# Editing a minibinder against phosphoglycerate mutase

The target is phosphoglycerate mutase from Alphaproteobacteria.

Target sequence: MTVVHLVRHTAVAAHWAGRCYGQSDVGLSRDGRAAARALAPRIAALGARRLYVSPLRRARFLAGLVLREAAGAGLVIEPRLAECHFGGWEGQSWDAIYAASGDAMLGLVTAPETFRPGGHGEATFTLRDRALAWFEEAVRGADGPVVAVCHGGPIAAIRGTLAGAPVVDWPGLVPKVGEIVSLEVLST

Starting binder, 66 residues: MDESDKAFIKVMEKRLERLKEEIEELEKIYENGESTGLTPEEIKEKIKEKKKNLKIMKRLLKHWER

A model of the two together, with the target as the first chain:
Amino acid sequence: MTVVHLVRHTAVAAHWAGRCYGQSDVGLSRDGRAAARALAPRIAALGARRLYVSPLRRARFLAGLVLREAAGAGLVIEPRLAECHFGGWEGQSWDAIYAASGDAMLGLVTAPETFRPGGHGEATFTLRDRALAWFEEAVRGADGPVVAVCHGGPIAAIRGTLAGAPVVDWPGLVPKVGEIVSLEVLST
Amino acid sequence: MDESDKAFIKVMEKRLERLKEEIEELEKIYENGESTGLTPEEIKEKIKEKKKNLKIMKRLLKHWER
């Protein structure tokens, strides 16, 4: 039995409110940084020897704080845990994206294998496949609890796949910012 | 829920309401036989597609009611 703890980074900078950011490397807000400082001791107490983290700075901020409190833990930067790449949507307001795309943007859940957000972004199943590849490797190699700091997209894709949920329901599996999602997994 | 999540949800809620209005407008055009440059069959197909999208959007928004 392996326990996997998936942590969504804390709140992003306020000027990004209402905008798509995906893999754009946005920082945390002042409140988000304060929340990360308050959260880090709780994550450190989970006892992982390796802390996995998305390469994006909003995740790395929290992971760096955790590492300072977790004696002997190592940090592993994991590209497969990056947020969804939203292509040309990144930087735009959701209002502008909807005005340009219309209901075709529902393709994220109705055509998860083929619809590419922003023209050149990644399909939902591309995100799923890379997140699960990491998850399976991390569980297989685990010696104790696994901890990863990442984003709503990868966490929802892992949770949805493990639950056998249809993709239209995966958005309901996105945790709140700063939430720890804990999964009990049979180990090899 | 952070401010970015709230802003996205608000955009989706506004689209849901606009989509309802678009369906009602098309239904009145179809019922009244108004000239629009579209055939009655084309209007019915647009209504069907928009109703399908409305159902999907309602399901998505329901996930965030809590």
């Amino acid at each position: 039995m392996t326990v996997v703890h998936l942590v969504r980074h804390t709140a992003v900078a306020a000027h990004w409110a209402g905008r798509c950011y995906g893999q754009s490397d946005v920082g945390l807000s002042r409140d988000g940084r304060a929340a990360a400082r308050a959260l880090a001791p709780r994550i450190a107490a989970l006892g992982a020897r390796r802390l996995y983290v998305s390469p994006l700075r909003r995740a790395r901020f929290l992971a760096g704080l955790v590492l300072r409190e977790a004696a002997g833990a190592g940090l592993v930067i994991e590209p497969r845990l990056a947020e969804c790449h939203f292509g040309g949507w990144e930087g735009q307001s959701w209002d502008a994206i909807y005005a340009a795309s219309g209901d075709a943007m529902l393709g994220l859940v109705t055509a998860p294998e083929t619809f590419r957000p922003g023209g050149h972004g990644e399909a939902t199943f591309t995100l799923r496949d890379r997140a699960l590849a990491w998850f399976e490797e991390a569980v297989r190699g685990a010696d104790g609890p696994v901890v990863a700091v990442c984003h709503g997209g990868p966490i929802a894709a892992i949770r949805g796949t493990l639950a056998g949920a249809p993709v239209v329901d995966w958005p309901g599996l996105v945790p709140k910012v700063g939430e720890i999602v804990s999964l009990e997994v049979l180990s090899t | 829920m952070d401010e970015s999540d709230k802003a996205f949800i608000k955009v989706m809620e506004k689209r849901l309401e606009r989509l309802k209005e678009e369906i009602e407008e098309l239904e009145k055009i179809y019922e009244n036989g108004e000239s629009t440059g579209l055939t009655p069959e084309e209007i019915k197909e647009k209504i069907k597609e928009k109703k399908k999208n409305l159902k999907i959007m309602k399901r998505l928004l329901k996930h965030w009611e809590r």

All structures here are computed, and every statement about binding comes from a prediction of the interface, not a measurement.

## Polar contacts on the two helices

Round 1 tests alanine in place of the binder's His63, which is predicted to neither help nor hurt binding. The histidine, on helix 2, hydrogen-bonds to target Asp169 and the backbone of Val168, and rests against Asp169 and Gly172. Alanine only grazes Gly172. At the other end of the binder, Asp2 gains a salt bridge to target Arg8, and Ser4 gains hydrogen bonds to target Trp94 and the Arg19 backbone, which may offset the loss. The starting design remains the current lead.

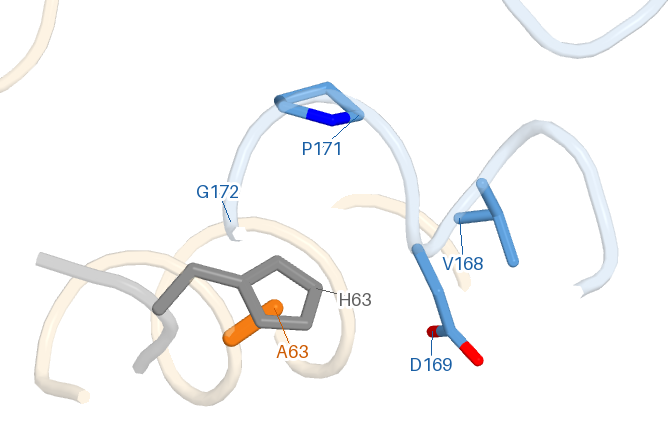
Alanine in place of His63, with the old side chain gray, the new one orange, and target Val168, Asp169, Pro171 and Gly172 blue. These views use one predicted model apiece and draw its polar contacts as dashes; the text goes by what most predictions agree on, which may be fewer bonds.

In round 2, with glutamine in place of Arg15 on helix 1, the binder is expected to grip the target about the same. Arginine lies against target Tyr98, hydrogen-bonds to it and forms a salt bridge with Asp103. Glutamine keeps only the packing, which suggests that those polar links add little, perhaps because water competes for them. The edit is not kept.

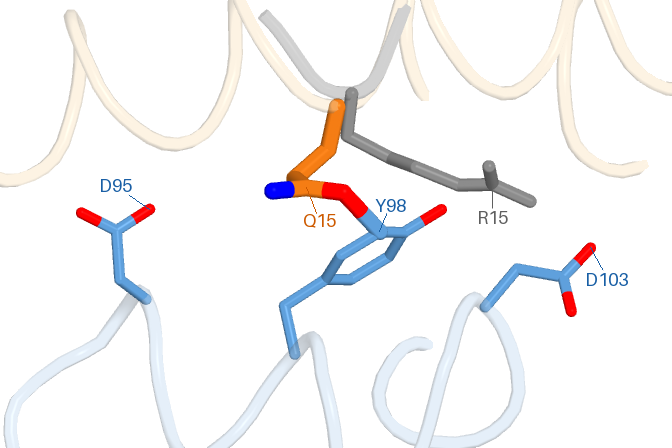
Glutamine in place of Arg15, beside target Asp95, Tyr98 and Asp103.

Round 3 pairs valine in place of Thr36 with alanine in place of His63, and the modelled grip is no tighter or looser than before. Binder position 36 lies in a loop and makes no lasting target contact with either side chain. Ala63 again gives up the histidine's hydrogen bonds, while binder Asp2 picks up target Arg8 and Tyr21, and binder Glu3 meets target Ala17. The histidine looks dispensable, but the current lead stays as it is.

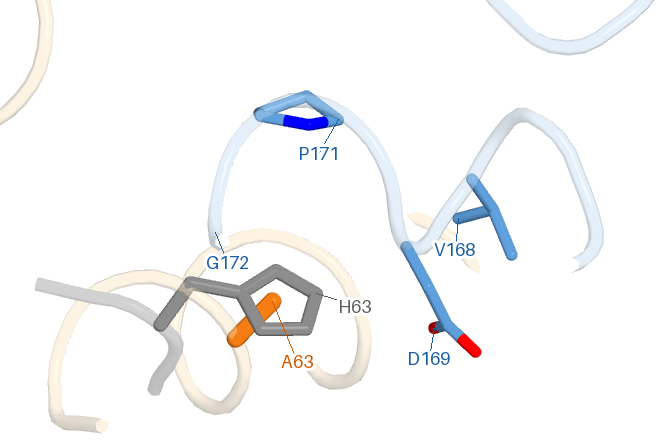
Alanine in place of His63, near target Val168, Asp169, Pro171 and Gly172.

## Small side chains on helix 1

The round 4 variant, with alanine in place of Val11, is predicted to bind more tightly than the current lead. Valine sits against target Trp94 and Asp95; alanine keeps both and also reaches Tyr98. A smaller residue touching more of the target suggests that the helix can settle closer, and alanine also suits a helix better than β-branched valine does. The edit is carried forward.

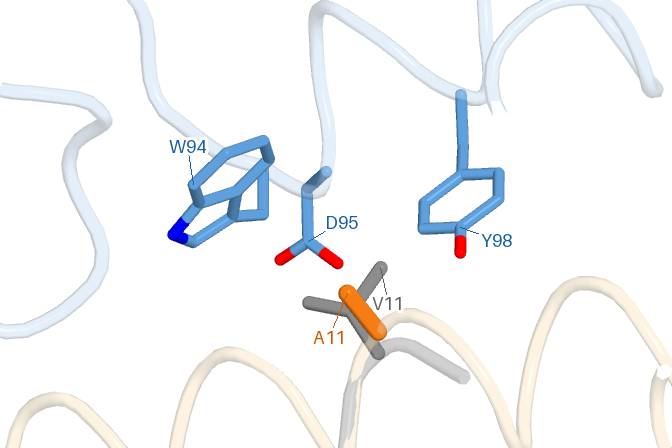
Alanine in place of Val11, facing target Trp94, Asp95 and Tyr98.

With threonine in place of Ala7 in round 5, the binder's hold is expected to loosen. Alanine only brushes target Ala17 and Gly18, whereas threonine presses on Gly18, and binder His63 loses its hydrogen bond to the target's Val168 backbone. A branched side chain this close to the target loop may shift how the whole binder sits. Ala7 stays.

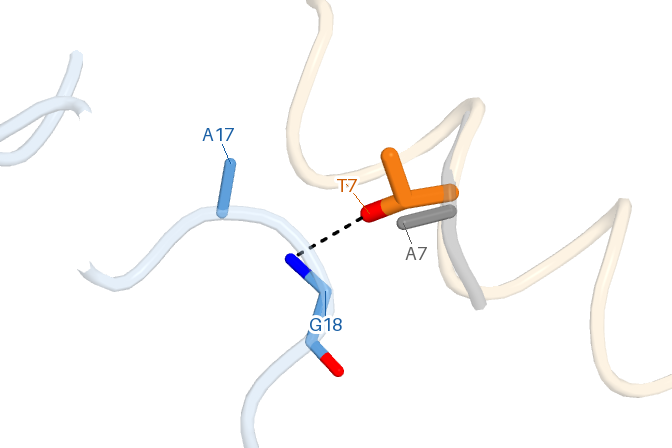
Threonine in place of Ala7, next to target Ala17 and Gly18.

## The chain ends and the middle of the interface

Round 6 evaluates alanine in place of His63 together with methionine in place of Trp64, and the pair helps predicted binding. Ala63 loses the hydrogen bonds to target Val168 and Asp169, while Met64 takes over the tryptophan's contact with target Pro171. A flexible methionine may fit that proline more easily than a large rigid ring. Ala63 makes no difference in earlier rounds, but Met64 is never tested alone, so the gain belongs to the pair. Both join Ala11 in the current lead.

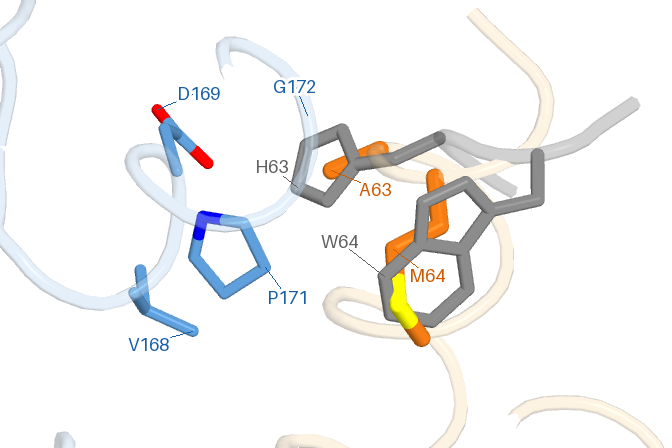
Alanine in place of His63 and methionine in place of Trp64, with target Val168, Asp169, Pro171 and Gly172.

In round 7, with serine in place of Arg15 and glutamine in place of Ile56, the binder is predicted to grip worse. Ser15 still touches target Tyr98 and adds a backbone hydrogen bond to it, but loses Gly102 and the Asp103 salt bridge. On helix 2, Gln56 keeps target Thr110 and adds Val168. Binder Glu22 and Lys50 both come near target Asp103, one with like charge and one forming a salt bridge.

Two nonpolar contacts also disappear: binder Phe8 with target Met105, and binder Leu60 with target Val168. Poorer packing could explain the result, though neither edit can be singled out. Both are dropped.

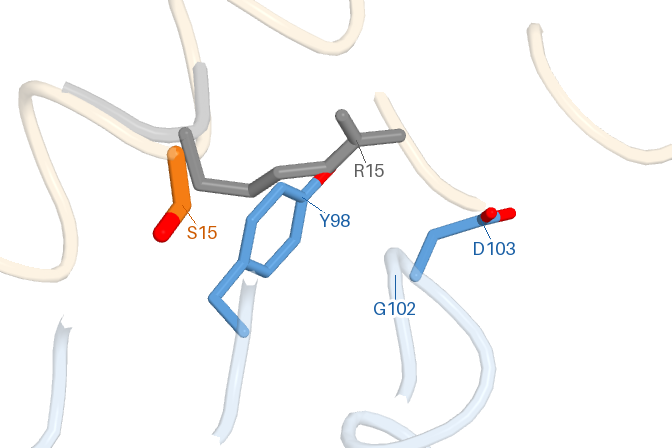
Serine in place of Arg15, beside target Tyr98, Gly102 and Asp103.

Round 8 puts isoleucine in place of Asp2, and the computed grip is looser than before. Aspartate, in the binder's opening loop, rests on target Val177. Isoleucine finds no steady partner, and binder Phe8 again loses target Met105. A hydrophobic group on a loose chain end may simply be left in water. Asp2 is retained.

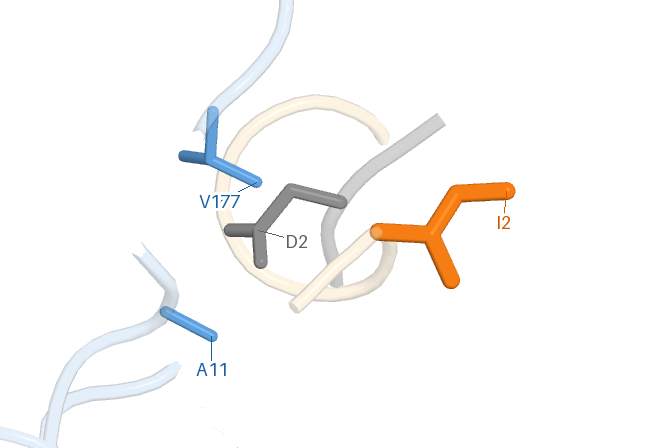
Isoleucine in place of Asp2, with target Ala11 and Val177.

## The nonpolar face of helix 2

With glutamine in place of Leu60, the round 9 variant is expected to bind about as well as the current lead. Leucine touches target Val109, Val168 and Pro171, while glutamine keeps only Pro171. The contacts do not explain why this loss is tolerated. Leu60 stays.

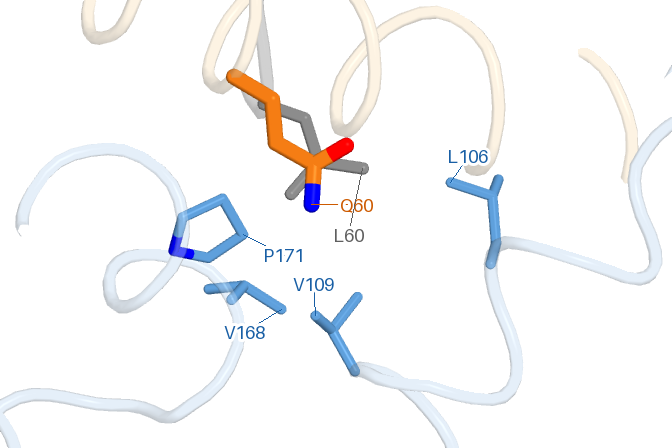
Glutamine in place of Leu60, among target Leu106, Val109, Val168 and Pro171.

When round 10 brings alanine in place of Leu19 and phenylalanine in place of Ile56, the predicted hold loosens sharply. Binder position 19 loses its faint touch on target Asp103, and Phe56 meets target Thr110 just as isoleucine does. Binder Lys50 gains a salt bridge to Asp103, while binder Phe8 loses target Met105. These changes seem small for so large a drop. The ring may be too bulky, or removing leucine may weaken the binder's own helix packing. Neither edit is kept.

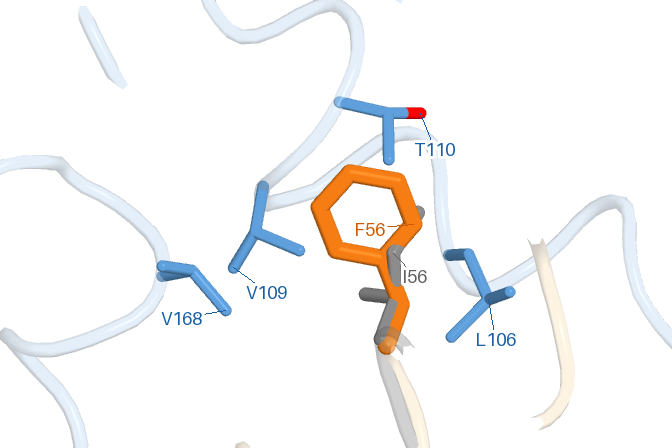
Phenylalanine in place of Ile56, near target Leu106, Val109, Thr110 and Val168.

Round 11 tests aspartate in place of Glu3 with phenylalanine in place of Leu60, which greatly hurts predicted binding. Either acid at binder position 3 only skims target Ala17. Phe60 keeps target Val109 and Pro171 but loses Val168. Since glutamine loses that contact without penalty, a poorly fitting ring is a likelier cause, although aspartate could also weaken the start of helix 1. The current lead is unchanged.

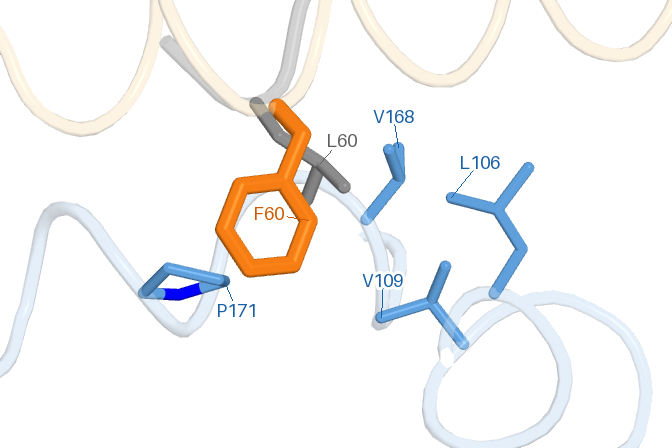
Phenylalanine in place of Leu60, among target Leu106, Val109, Val168 and Pro171.

## Helix 1 along target Trp94 and Tyr98

In round 12, with phenylalanine in place of Arg15, the binder is predicted to grip better. Arginine touches target Tyr98 and Gly102 and pairs with Asp103. Phenylalanine gives up the salt bridge and spreads across target Trp94, Asp95, Tyr98 and Met105. This largely aromatic and nonpolar patch plausibly rewards a ring more than a charge, consistent with the neutral result for glutamine.

Nearby contacts shift as well. Binder Ala7 gains target Ala17, and binder Arg18 gains target Tyr98. The improvement comes even though binder Phe8 loses target Met105, binder Ala11 loses target Trp94 and Tyr98, and binder Glu22 approaches the like charge of target Asp103. Phe15 enters the current lead.

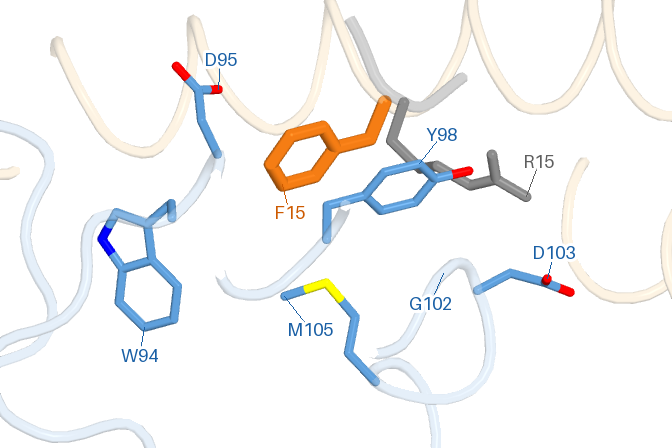
Phenylalanine in place of Arg15, with target Trp94, Asp95, Tyr98, Gly102, Asp103 and Met105.

Round 13 puts glutamine in place of Glu3, and the modelled grip is about what it was. Glutamate lightly touches target Ala17, and glutamine is similarly faint against Ala14 and Ala17. The charge seems to matter little at this edge of the interface, and the edit is not carried forward.

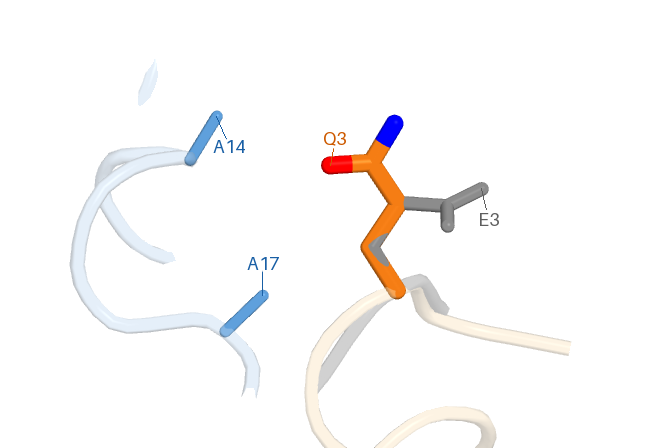
Glutamine in place of Glu3, near target Ala14 and Ala17.

The round 14 variant has glutamate in place of Asp5 and leucine in place of Phe8, and is expected to bind less tightly than the current lead. Glu5 keeps the salt bridge to target Arg8, and Leu8 still lies against target Trp94. However, binder Phe15 loses target Trp94 and Asp95, and binder Ala7 loses target Ala17. Binder Ala11 regains Trp94 and Tyr98, and binder Met12 reaches Tyr98. Together these conservative edits may reseat the helix at the expense of Phe15. Both are dropped.

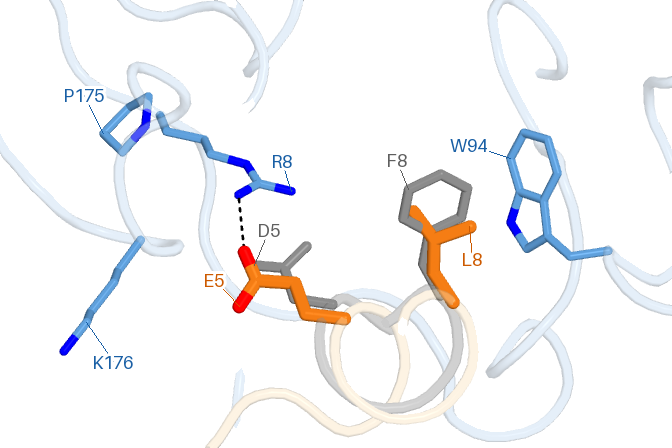
Glutamate in place of Asp5 and leucine in place of Phe8, with target Arg8, Trp94, Pro175 and Lys176.

## Around target Asp103, Leu106 and Asp169

Given arginine in place of Phe15 and serine in place of Arg59 in round 15, the binder's hold is predicted to loosen. Arg15 returns to target Gly102 and Asp103 and keeps Tyr98, but gives up Trp94, Asp95 and Met105. On helix 2, Arg59 leans on target Val168 and forms a salt bridge with Asp169, whereas serine makes no stable contact. Undoing round 12 probably accounts for some of the loss, so the separate cost of Ser59 is unknown. Neither edit is kept.

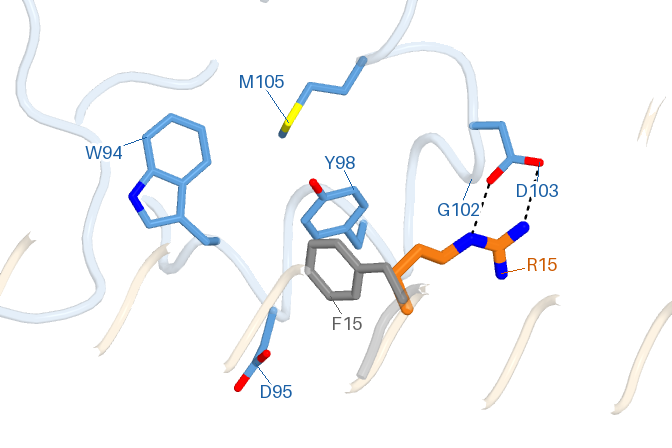
Arginine in place of Phe15, with target Trp94, Asp95, Tyr98, Gly102, Asp103 and Met105.

Round 16 evaluates isoleucine in place of Met57 on helix 2, which hurts predicted binding. Both side chains contact target Leu106, and the differences appear on helix 1. Binder Phe15 leaves target Trp94 and Asp95 and meets Asp103, while binder Ala7 loses target Ala17. Binder Ala11 and Met12 gain target Trp94 and Met105, respectively. As in round 14, a small change of shape may displace Phe15. Met57 stays.

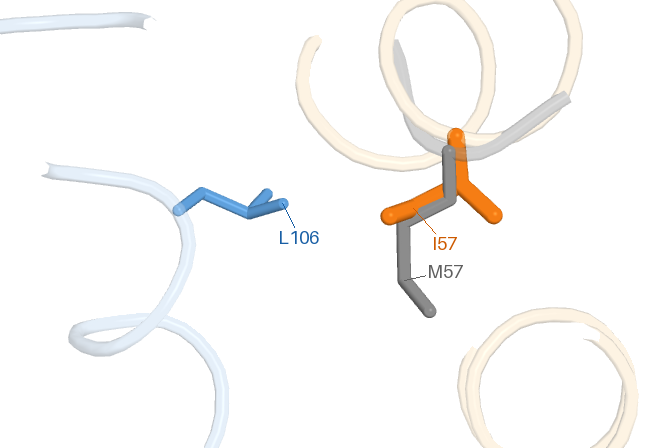
Isoleucine in place of Met57, against target Leu106.

## The whole interface

The best design overall is the round 12 binder, which is predicted to bind far better than the start. It carries alanine in place of Val11, phenylalanine in place of Arg15, alanine in place of His63 and methionine in place of Trp64.

Final sequence: MDESDKAFIKAMEKFLERLKEEIEELEKIYENGESTGLTPEEIKEKIKEKKKNLKIMKRLLKAMER

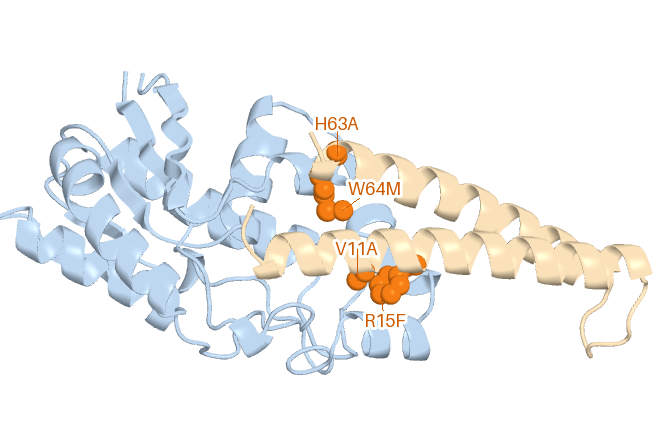
The final complex, with the target pale blue, the binder pale orange and the side chains that differ from the start as orange spheres.

On helix 1, the predictions favor a small residue at position 11 and an aromatic ring at 15, facing the target patch of Trp94, Tyr98 and Met105. They also favor keeping alanine at 7 and aspartate at 2. Binder Asp5 and Phe8, tested only together, are best left against target Arg8 and Trp94.

On helix 2, the favored design lays nonaromatic, hydrophobic side chains at 56, 57, 60 and 64 across target Leu106, Val109, Thr110, Val168 and Pro171. Methionine is preferred to isoleucine at 57, and position 60 tolerates glutamine. Around this packing, binder Lys14 pairs with target Asp95, Lys50 and Asn53 with target Asp103, and Arg59 with target Asp169, though none of these is tested alone.

The predictions argue against β-branched residues at 7, 11 and 57 and against isoleucine at 2. They also warn against phenylalanine at 56 or 60, each part of a paired edit with a large loss. The polar bonds of the original Arg15 and His63 appear expendable, which suggests that at those sites this target rewards a close fit more than an extra hydrogen bond or salt bridge.